# Mutating an antibody Fv against a Staphylococcus LSM domain protein

The target is an LSM domain protein from Staphylococcus.

Target sequence: MYLYDYIGKNVKVETNDGRTFEGRAIGVDDDDDNESGYYSLNIKLNKKDNFIIDLDEPEITSIEIIN

Starting Fv, with each chain numbered sequentially: VH: QVQLQQSGPELVRPGVSVKISCKGSGYNFAGYLLHWVKQSHAESLEWIGVIIPVDGEANYNQKFKDKATMTVDISSSTAYLELARLTSEDSAIYYCARPTVIGMAFAYWGQGTLVTVSS VL: DIVMTQTPKFLLVSAGDKVTITCKASQSVKQYVTWYQQKPGQSPKLLIYYAKTRAAGVPDRFTGSGYGTDFTFTISTVQAEDLAVYFCQQRKERPPTFGGGTKVEIK

The predicted pose of the binder on its target:
């Protein structure tokens, strides 16, 4: 639910396995649409690659808005 | 370490406004959402809203839309809650709160600001 | 708004007793329930999130369970320092809403 506040923001996200992702939050998948049953955040990682990752809310241990 | 330090208690008359503050330290203030919560008595907590410091965008609980105004000053790492046209029903402790490093639960709370509206 | 109905309102217990507190949501909130502890004169403290996950540093005697509409918070062997008001909160939908609180006192 609260992941919607990050849409349109540049973010730095840390995950529970210690990885860090930086990119633009471009969307949120509803928890009813996900196999996991959680909200998930869609992040566009690289301007060149158009690569989009999808992180379930419980995987996220930190989310920071960056300029 | 993350700290949220709130302004001191306020004793005010009905019908006026009050503005309370919450200073964040020990983290990148602009990068994290900040929430406000009202505690009217020991067993009554209500969410007021959330503000995004980087652009000042706020989302309010509809109940407080005409009562509360949230703002931020990034240069001082300080958020503000203004309460308008105070009545005795606005007497409460007001908290600022920041989400945890794990998801969206409120792990970091200010110490609270007591607002007393006296007749 | 989703109403969180928390019971009981008050418990007077002895040290070592088991404390059980329930919250019922007016519609499904899945696993999105948080439990807070508020000791006298203090701000709320996060104990449990996602219904059953303990926050860092929270003792094992505090547990949570549930999914959907029915949630339970338990203190297995209550200690004197557990004197507090306990709140559930749903965060599935905005506005997030709190239960009415349970005051736990130790005789």
């Amino acid at each position: 639910m609260y992941l919607y506040d990050y849409i349109g923001k540049n973010v730095k996200v840390e995950t529970n396995d210690g990885r860090t992702f930086e990119g633009r939050a471009i969307g949120v998948d509803d928890d009813d649409d996900n196999e996991s049953g959680y909200y998930s955040l869609n992040i566009k990682l690289n301007k060149k690659d158009n690569f989009i990752i999808d992180l379930d809310e419980p995987e996220i241990t930190s989310i920071e808005i960056i300029n | 370490q993350v700290q949220l330090q709130q302004s001191g208690p306020e004793l005010v008359r009905p019908g006026v406004s009050v503005k309370i503050s919450c200073k964040g330290s020990g983290y990148n203030f602009a990068g994290y959402l900040l929430h406000w919560v009202k505690q009217s008595h020991a067993e009554s907590l209500e969410w007021i809203g959330v503000i995004i410091p980087v652009d000042g965008e706020a989302n309010y609980n509809q109940k407080f839309k005409d009562k509360a105004t949230m703002t931020v000053d990034i240069s001082s790492s300080t958020a503000y809650l203004e309460l308008a046209r105070l009545t005795s029903e606005d007497s409460a402790i007001y908290y600022c709160a920041r989400p945890t490093v794990i998801g969206m639960a409120f792990a970091y709370w200010g110490q609270g600001t007591l607002v007393t509206v006296s007749s | 708004d989703i109403v969180m109905t928390q019971t009981p309102k008050f418990l007077l217990v002895s040290a070592g007793d088991k404390v059980t507190i329930t919250c019922k949501a007016s519609q499904s909130v899945k696993q999105y329930v948080t439990w807070y502890q508020q000791k006298p004169g203090q701000s709320p403290k996060l104990l449990i999130y996602y219904a059953k996950t303990r926050a860092a540093g929270v003792p094992d005697r505090f547990t949570g369970s549930g999914y959907g509409t029915d949630f339970t918070f338990t203190i297995s062997t209550v200690q004197a320092e557990d004197l507090a008001v306990y709140f559930c909160q749903q965060r599935k939908e905005r506005p997030p809403t709190f239960g009415g609180g349970t005051k736990v006192e130790i005789k």

Every structure and outcome here comes from computation, with no affinity measured.

## Heavy isoleucine 102 to proline and methionine 104 to phenylalanine

Both mutations lie in CDR-H3. Heavy Ile102 grazes target Ile60 and Thr61, and heavy Met104 rests on target Tyr2.

Given these mutations, the design is expected to surpass the starting sequence in binding, and it becomes the parent sequence. Pro102 makes only faint contact, but Phe104 lies against target Tyr2, Leu3, Tyr6, Glu57 and Ile63. The ring plausibly fills this largely hydrophobic patch better, although proline may also help by stiffening the loop.

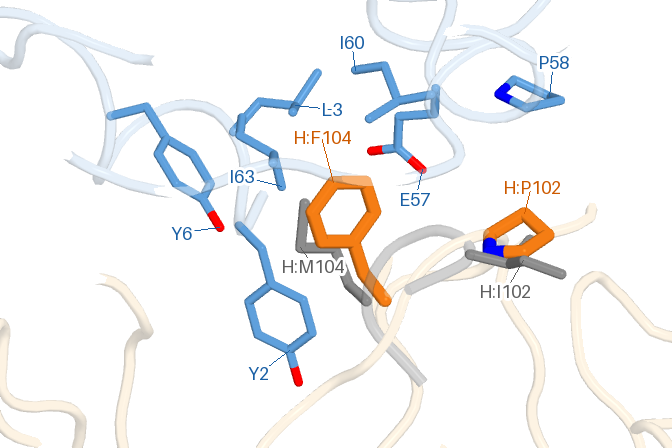
Heavy methionine 104 to phenylalanine and isoleucine 102 to proline near target Tyr2, Tyr6 and Ile63, with old side chains gray, new ones orange and target residues blue. Each close-up shows one of several predicted models, with close polar atoms joined by dashes; the discussion ignores those that don't recur across predictions.

## Heavy valine 54 to aspartate

Heavy Val54, in CDR-H2, brushes target Ile65 and Asn67.

Per the model, the mutation probably leaves recognition intact, and the parent sequence stays. Asp54 sits against target Ile65 but forms no salt bridge, suggesting that its charge adds little here.

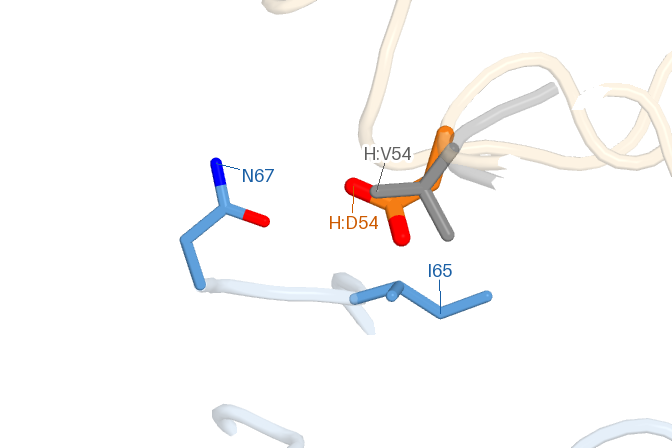
Heavy valine 54 to aspartate, with target Ile65 and Asn67.

## Light tyrosine 32 to tryptophan

Light Tyr32, in CDR-L1, lies against target Asp31, Tyr38 and Tyr39, hydrogen bonding to Asp31 and the Tyr39 backbone.

The design is predicted to preserve affinity and is not carried forward. Trp32 keeps the packing and the Asp31 bond but loses the backbone bond. Either aromatic ring seems able to cover this surface.

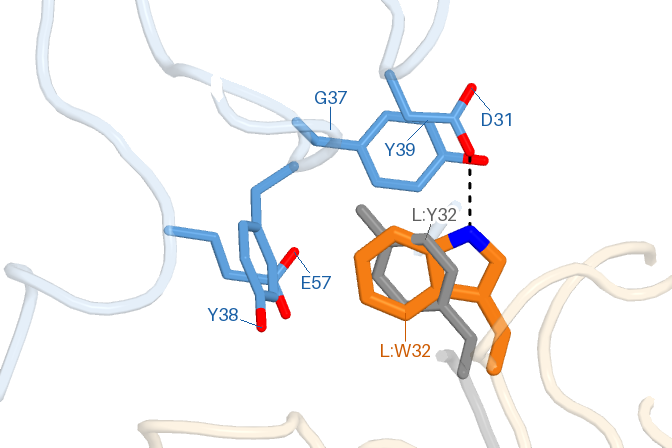
Light tyrosine 32 to tryptophan, with target Asp31, Tyr38 and Tyr39.

## Heavy tyrosine 32 to serine and leucine 33 to arginine

In CDR-H1, heavy Tyr32 leans on target Glu64, and heavy Leu33 on target Asp5 and Tyr6.

In this binder, the pair sharply reduces predicted binding and is discarded. The model cannot place the antibody reliably, so new contacts are unknown. Losing a ring and crowding a charge into a packed site could each be responsible.

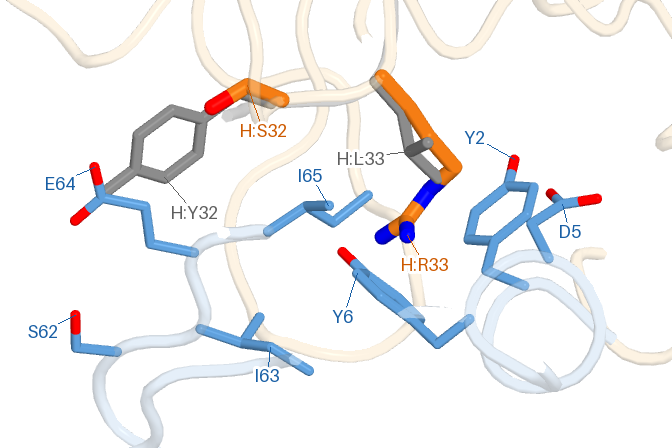
Heavy leucine 33 to arginine and tyrosine 32 to serine, overlaid on the parent's pose with target Asp5, Tyr6 and Glu64.

## Heavy glycine 31 to serine

Heavy Gly31, in CDR-H1, forms a backbone-to-backbone hydrogen bond with target Ile65.

With serine, the design is expected to equal the parent sequence in binding, so glycine stays. Ser31 keeps that bond, adds another to the Ile65 backbone and touches target Glu64, whose hydrogen bond shifts from heavy Asn28 to heavy Tyr32. The added bond may merely replace one to water.

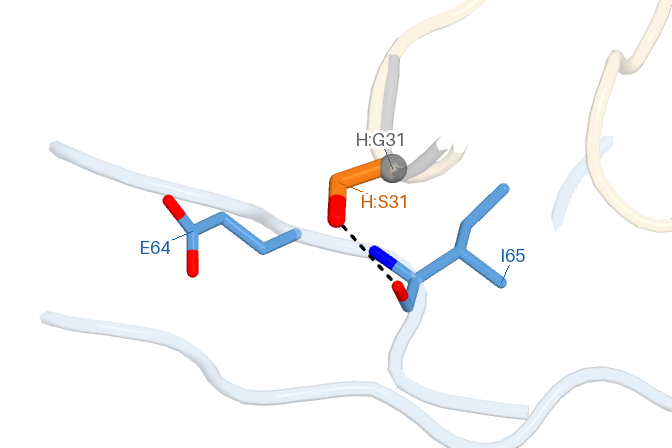
Heavy glycine 31 to serine, with target Glu64 and Ile65.

## Heavy valine 50 to serine and isoleucine 52 to leucine

In CDR-H2, heavy Val50 just reaches target Asp5, while heavy Ile52 rests on target Asp5 and Lys9.

Per the model, these mutations probably impair recognition severely, and both are dropped. Ser50 still grazes Asp5, and Leu52 keeps Lys9 while exchanging Asp5 for target Ile65. Such modest contact changes do not explain so large a loss.

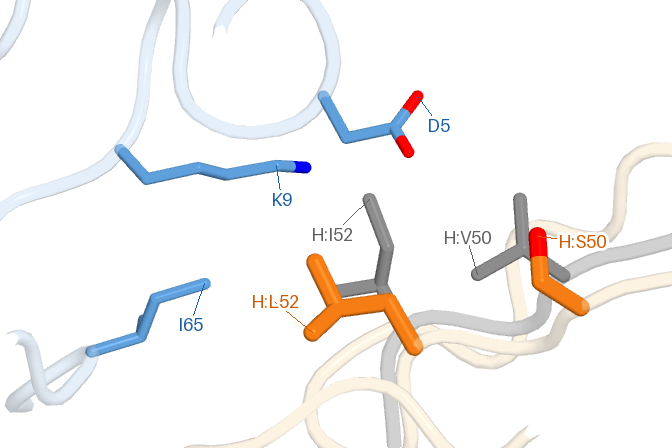
Heavy isoleucine 52 to leucine and valine 50 to serine, with target Asp5, Lys9 and Ile65.

## Heavy asparagine 59 to glutamine and light arginine 94 to glutamine

Heavy Asn59, in CDR-H2, hydrogen bonds to target Asp5. Light Arg94, in CDR-L3, forms a salt bridge with the same aspartate and touches target Met1.

The design is predicted to lower affinity greatly and is set aside. No dependable binding geometry emerges. Disturbing both partners of Asp5 at once is a plausible cause.

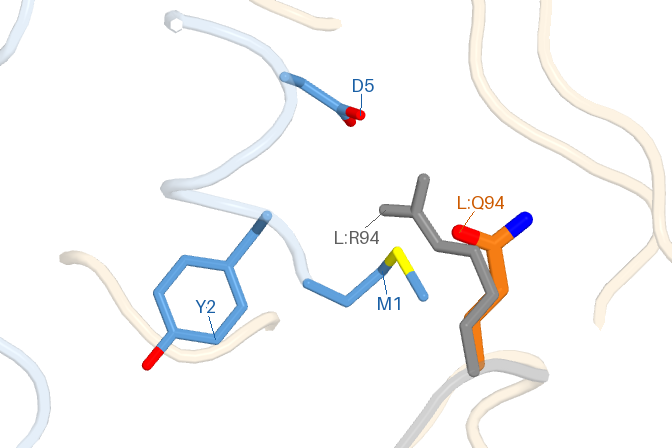
Light arginine 94 to glutamine, with target Met1, Tyr2 and Asp5.

## Heavy phenylalanine 104 to proline and light tyrosine 50 to lysine

Heavy Phe104 fills the patch around target Tyr2. Light Tyr50, in CDR-L2, lies on target Tyr38 and Pro58 and hydrogen bonds to target Glu57.

Here the pair strongly reduces modelled binding, so the parent sequence stands. The complex is too uncertain to show new contacts. Proline probably cannot fill the space the phenyl ring leaves, though the lysine may share the blame.

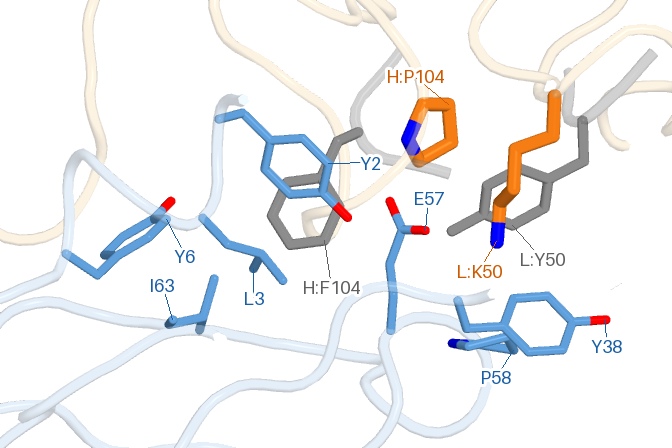
Heavy phenylalanine 104 to proline and light tyrosine 50 to lysine, with target Tyr2, Tyr38, Glu57 and Pro58.

## Light lysine 92 to arginine

Light Lys92, in CDR-L3, hydrogen bonds to target Tyr39, partly through its own backbone.

Given arginine, the design is expected to surpass the parent sequence in binding, and it takes over that role. Arg92 keeps the backbone bond and adds salt bridges to target Asp31 and Asp32. Since the charge is unchanged, the gain probably comes from the reach and breadth of the guanidinium group.

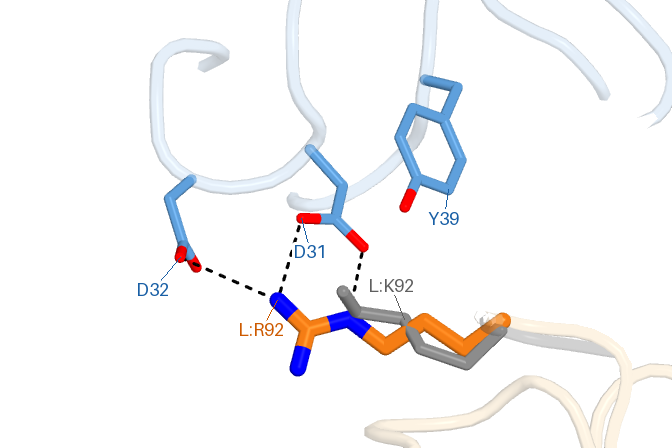
Light lysine 92 to arginine, with target Asp31, Asp32 and Tyr39.

## Heavy proline 99 to leucine and light glutamate 93 to lysine

Heavy Pro99, in CDR-H3, has no lasting contact with the target, and light Glu93, in CDR-L3, only skims target Met1.

Per the model, the pair probably enhances recognition, giving a new parent sequence. Leu99 reaches target Tyr2, while Lys93 brushes target Met1 and Tyr39. Extra packing on Tyr2 may help, as may removing a negative charge facing an acidic target, but the two effects cannot be separated.

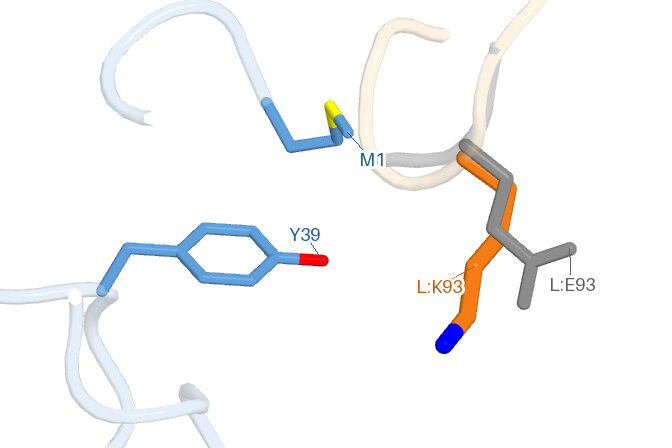
Light glutamate 93 to lysine, with target Met1 and Tyr39.

## Heavy tyrosine 32 to asparagine and light arginine 94 to asparagine

Heavy Tyr32 rests on target Glu64, and light Arg94 pairs with target Asp5 and touches Met1.

The design is predicted to lower affinity and is not kept. Heavy Asn32 hydrogen bonds to Glu64, and light Asn94 to the Met1 backbone. These bonds apparently do not make up for the lost ring packing and salt bridge.

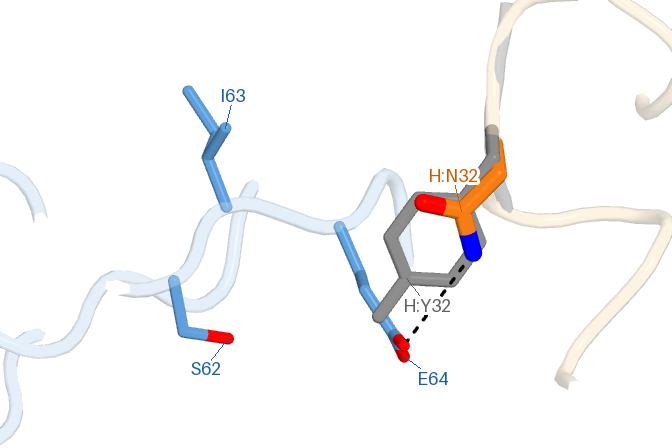
Heavy tyrosine 32 to asparagine, with target Ser62, Ile63 and Glu64.

## Heavy valine 101 to tryptophan and light lysine 93 to tryptophan

Heavy Val101, in CDR-H3, sits on target Thr61 and Ser62. Light Lys93 grazes target Met1 and Tyr39.

In this binder, the pair leaves predicted binding essentially unaltered, and neither mutation is adopted. Trp101 extends to target Ile60 and Ile63, while Trp93 only skims Met1. Any benefit of the wider coverage may be offset by the lost charge or by small contacts lost elsewhere.

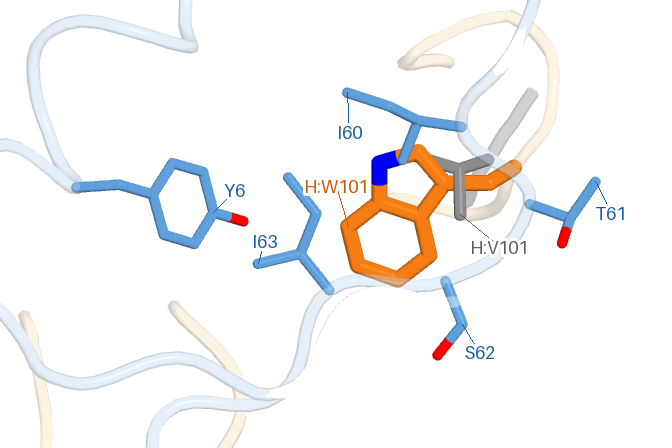
Heavy valine 101 to tryptophan, with target Ile60, Thr61, Ser62 and Ile63.

## Heavy isoleucine 52 to aspartate and aspartate 55 to glycine

In CDR-H2, heavy Ile52 lies against target Lys9, and heavy Asp55 forms a salt bridge with it.

With both mutations, the design is expected to match the parent sequence in binding, and the parent stays. Gly55 loses contact, but Asp52 takes over the salt bridge. Lys9 seems to accept an acidic partner from either position.

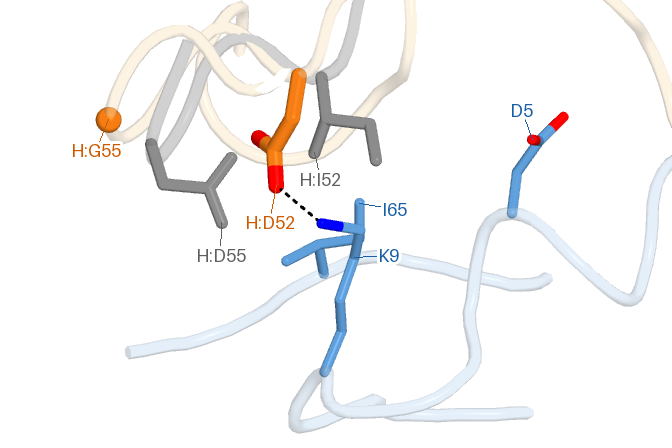
Heavy isoleucine 52 to aspartate and aspartate 55 to glycine, with target Asp5, Lys9 and Ile65.

## Light arginine 92 to lysine and arginine 94 to phenylalanine

Light Arg92 forms salt bridges with target Asp31 and Asp32, and light Arg94 with target Asp5.

Per the model, the pair probably impairs recognition, so both arginines stay. Lys92 contacts target Tyr39 and Phe94 rests on target Met1, but their salt bridges are gone. Reversing the earlier gain at position 92 could account for the loss by itself, leaving the cost of Phe94 uncertain.

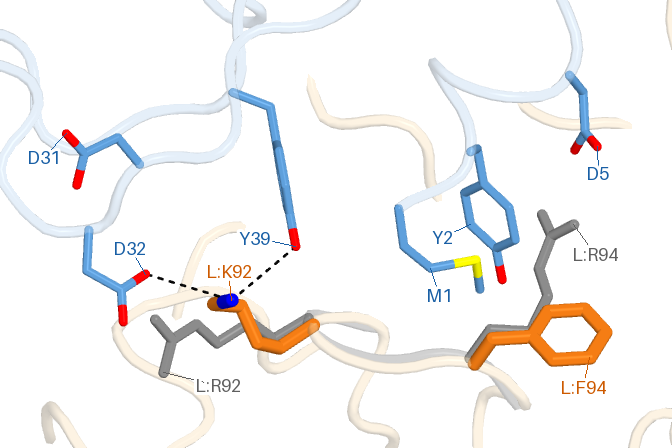
Light arginine 92 to lysine and arginine 94 to phenylalanine, with target Met1, Asp5, Asp31, Asp32 and Tyr39.

## Heavy phenylalanine 106 to isoleucine and light tyrosine 32 to asparagine

Heavy Phe106, in CDR-H3, just reaches target Tyr2. Light Tyr32 covers target Asp31, Tyr38 and Tyr39 and hydrogen bonds to the Gly37 and Tyr39 backbones.

This design is predicted to weaken affinity and is dropped. Ile106 still grazes Tyr2, but Asn32 keeps only a faint contact with Asp31. Since tryptophan is tolerated there, the missing ring is a likely cause. Heavy Phe104 also loses contact with Tyr2, so Ile106 may contribute.

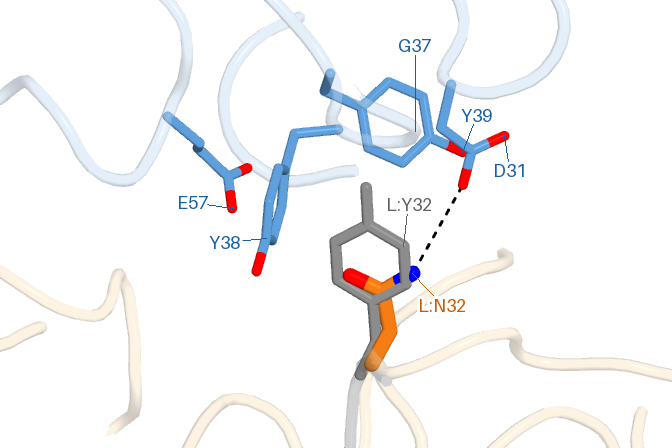
Light tyrosine 32 to asparagine, with target Asp31, Gly37, Tyr38 and Tyr39.

## Heavy valine 54 to arginine

In the current parent sequence, heavy Val54 rests on target Ile65 and Asn67.

Arginine makes no clear difference to modelled binding, and valine stays. Arg54 runs along target Ile65, Ile66 and Asn67, hydrogen bonding to Asn67 and the Ile65 backbone. With either charge tolerated, this site by the target's C-terminus probably contributes little.

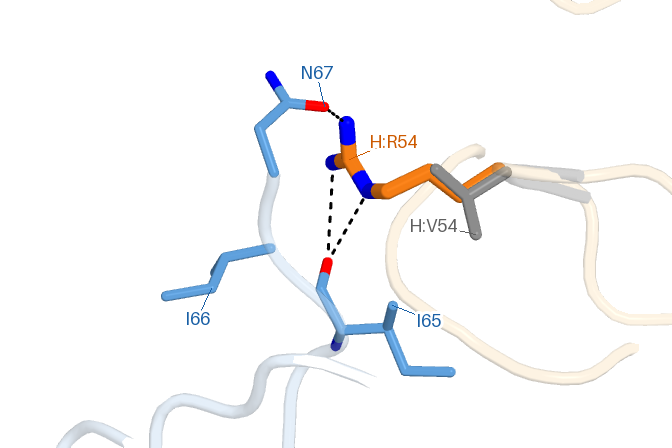
Heavy valine 54 to arginine, with target Ile65, Ile66 and Asn67.

## Heavy leucine 33 to phenylalanine and aspartate 55 to tyrosine

Heavy Leu33 lies against target Asp5 and Tyr6, and heavy Asp55 pairs with target Lys9.

Given these mutations, the design is expected to fall short of the parent sequence in binding and is discarded. Both rings reach target Ile65, and Tyr55 rests on Lys9, but this time no new acid replaces the salt bridge. That loss may matter, as may crowding by Phe33, since heavy Asn59 and light Pro96 also lose target contacts.

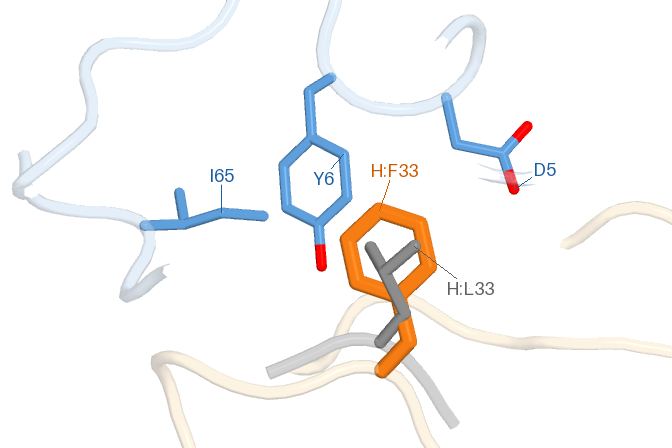
Heavy leucine 33 to phenylalanine, with target Asp5, Tyr6 and Ile65.

## Light tyrosine 50 to aspartate and lysine 93 to threonine

Light Tyr50 contacts target Tyr38, Glu57 and Pro58, while light Lys93 brushes target Met1 and Tyr39.

Per the model, the pair probably leaves recognition intact, and the parent sequence is retained. Asp50 gives up Glu57 and Pro58 but touches and hydrogen bonds to Tyr38, and Thr93 skims Met1. Neither the ring at position 50 nor the charge at 93 appears essential.

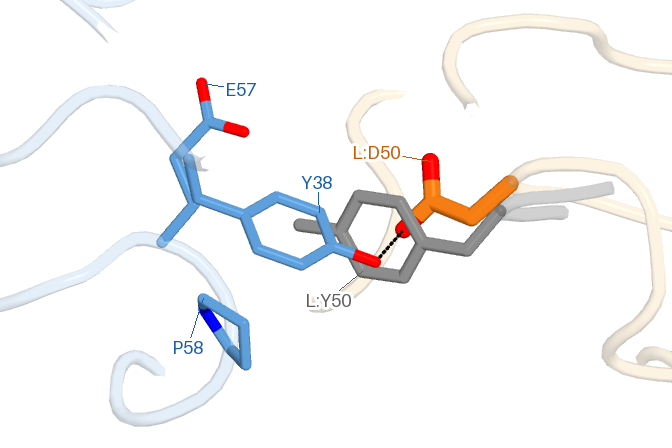
Light tyrosine 50 to aspartate, with target Tyr38, Glu57 and Pro58.

## The resulting Fv

The best design carries heavy Leu99, Pro102 and Phe104 with light Arg92 and Lys93. It is predicted to bind far better than the starting Fv, with a confidently modelled interface.

Final sequence: VH: QVQLQQSGPELVRPGVSVKISCKGSGYNFAGYLLHWVKQSHAESLEWIGVIIPVDGEANYNQKFKDKATMTVDISSSTAYLELARLTSEDSAIYYCARLTVPGFAFAYWGQGTLVTVSS VL: DIVMTQTPKFLLVSAGDKVTITCKASQSVKQYVTWYQQKPGQSPKLLIYYAKTRAAGVPDRFTGSGYGTDFTFTISTVQAEDLAVYFCQQRRKRPPTFGGGTKVEIK

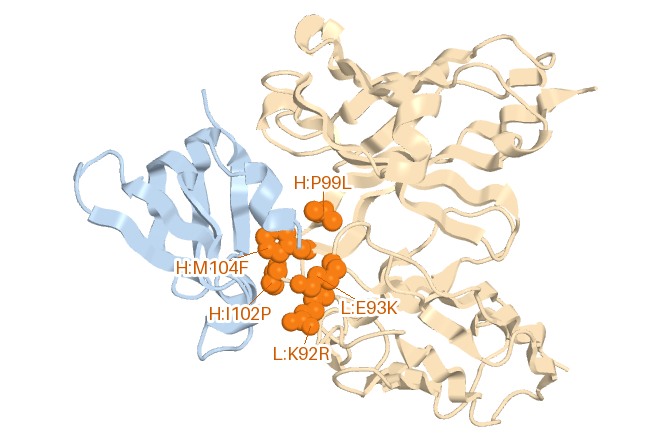
The whole final complex, with the target pale blue, the binder pale orange and side chains that differ from the start as orange spheres.

## What the predictions favor

The predictions favor hydrophobic packing around target Tyr2, Leu3 and Ile63, supplied by heavy Phe104 and, at Tyr2, heavy Leu99. They also favor an aromatic ring at light position 32 against target Tyr38 and Tyr39.

Around this packing, charges should be complementary. Light Arg92 facing target Asp31 and Asp32 is the only gain traced to a single mutation. Target Asp5 appears to want light Arg94, and target Lys9 an acid at heavy position 55 or 52 alongside heavy Glu57.

Heavy positions 31 and 54 and light positions 50 and 93 tolerate some substitutions, and extra contacts at the first two bring no predicted gain. Avoid stripping the rings from heavy Phe104 or either chain's Tyr32, neutralizing light Arg94, enlarging heavy Leu33, or combining heavy Ser50 with Leu52. These warnings all come from paired mutations, so the cost of each single change remains an inference.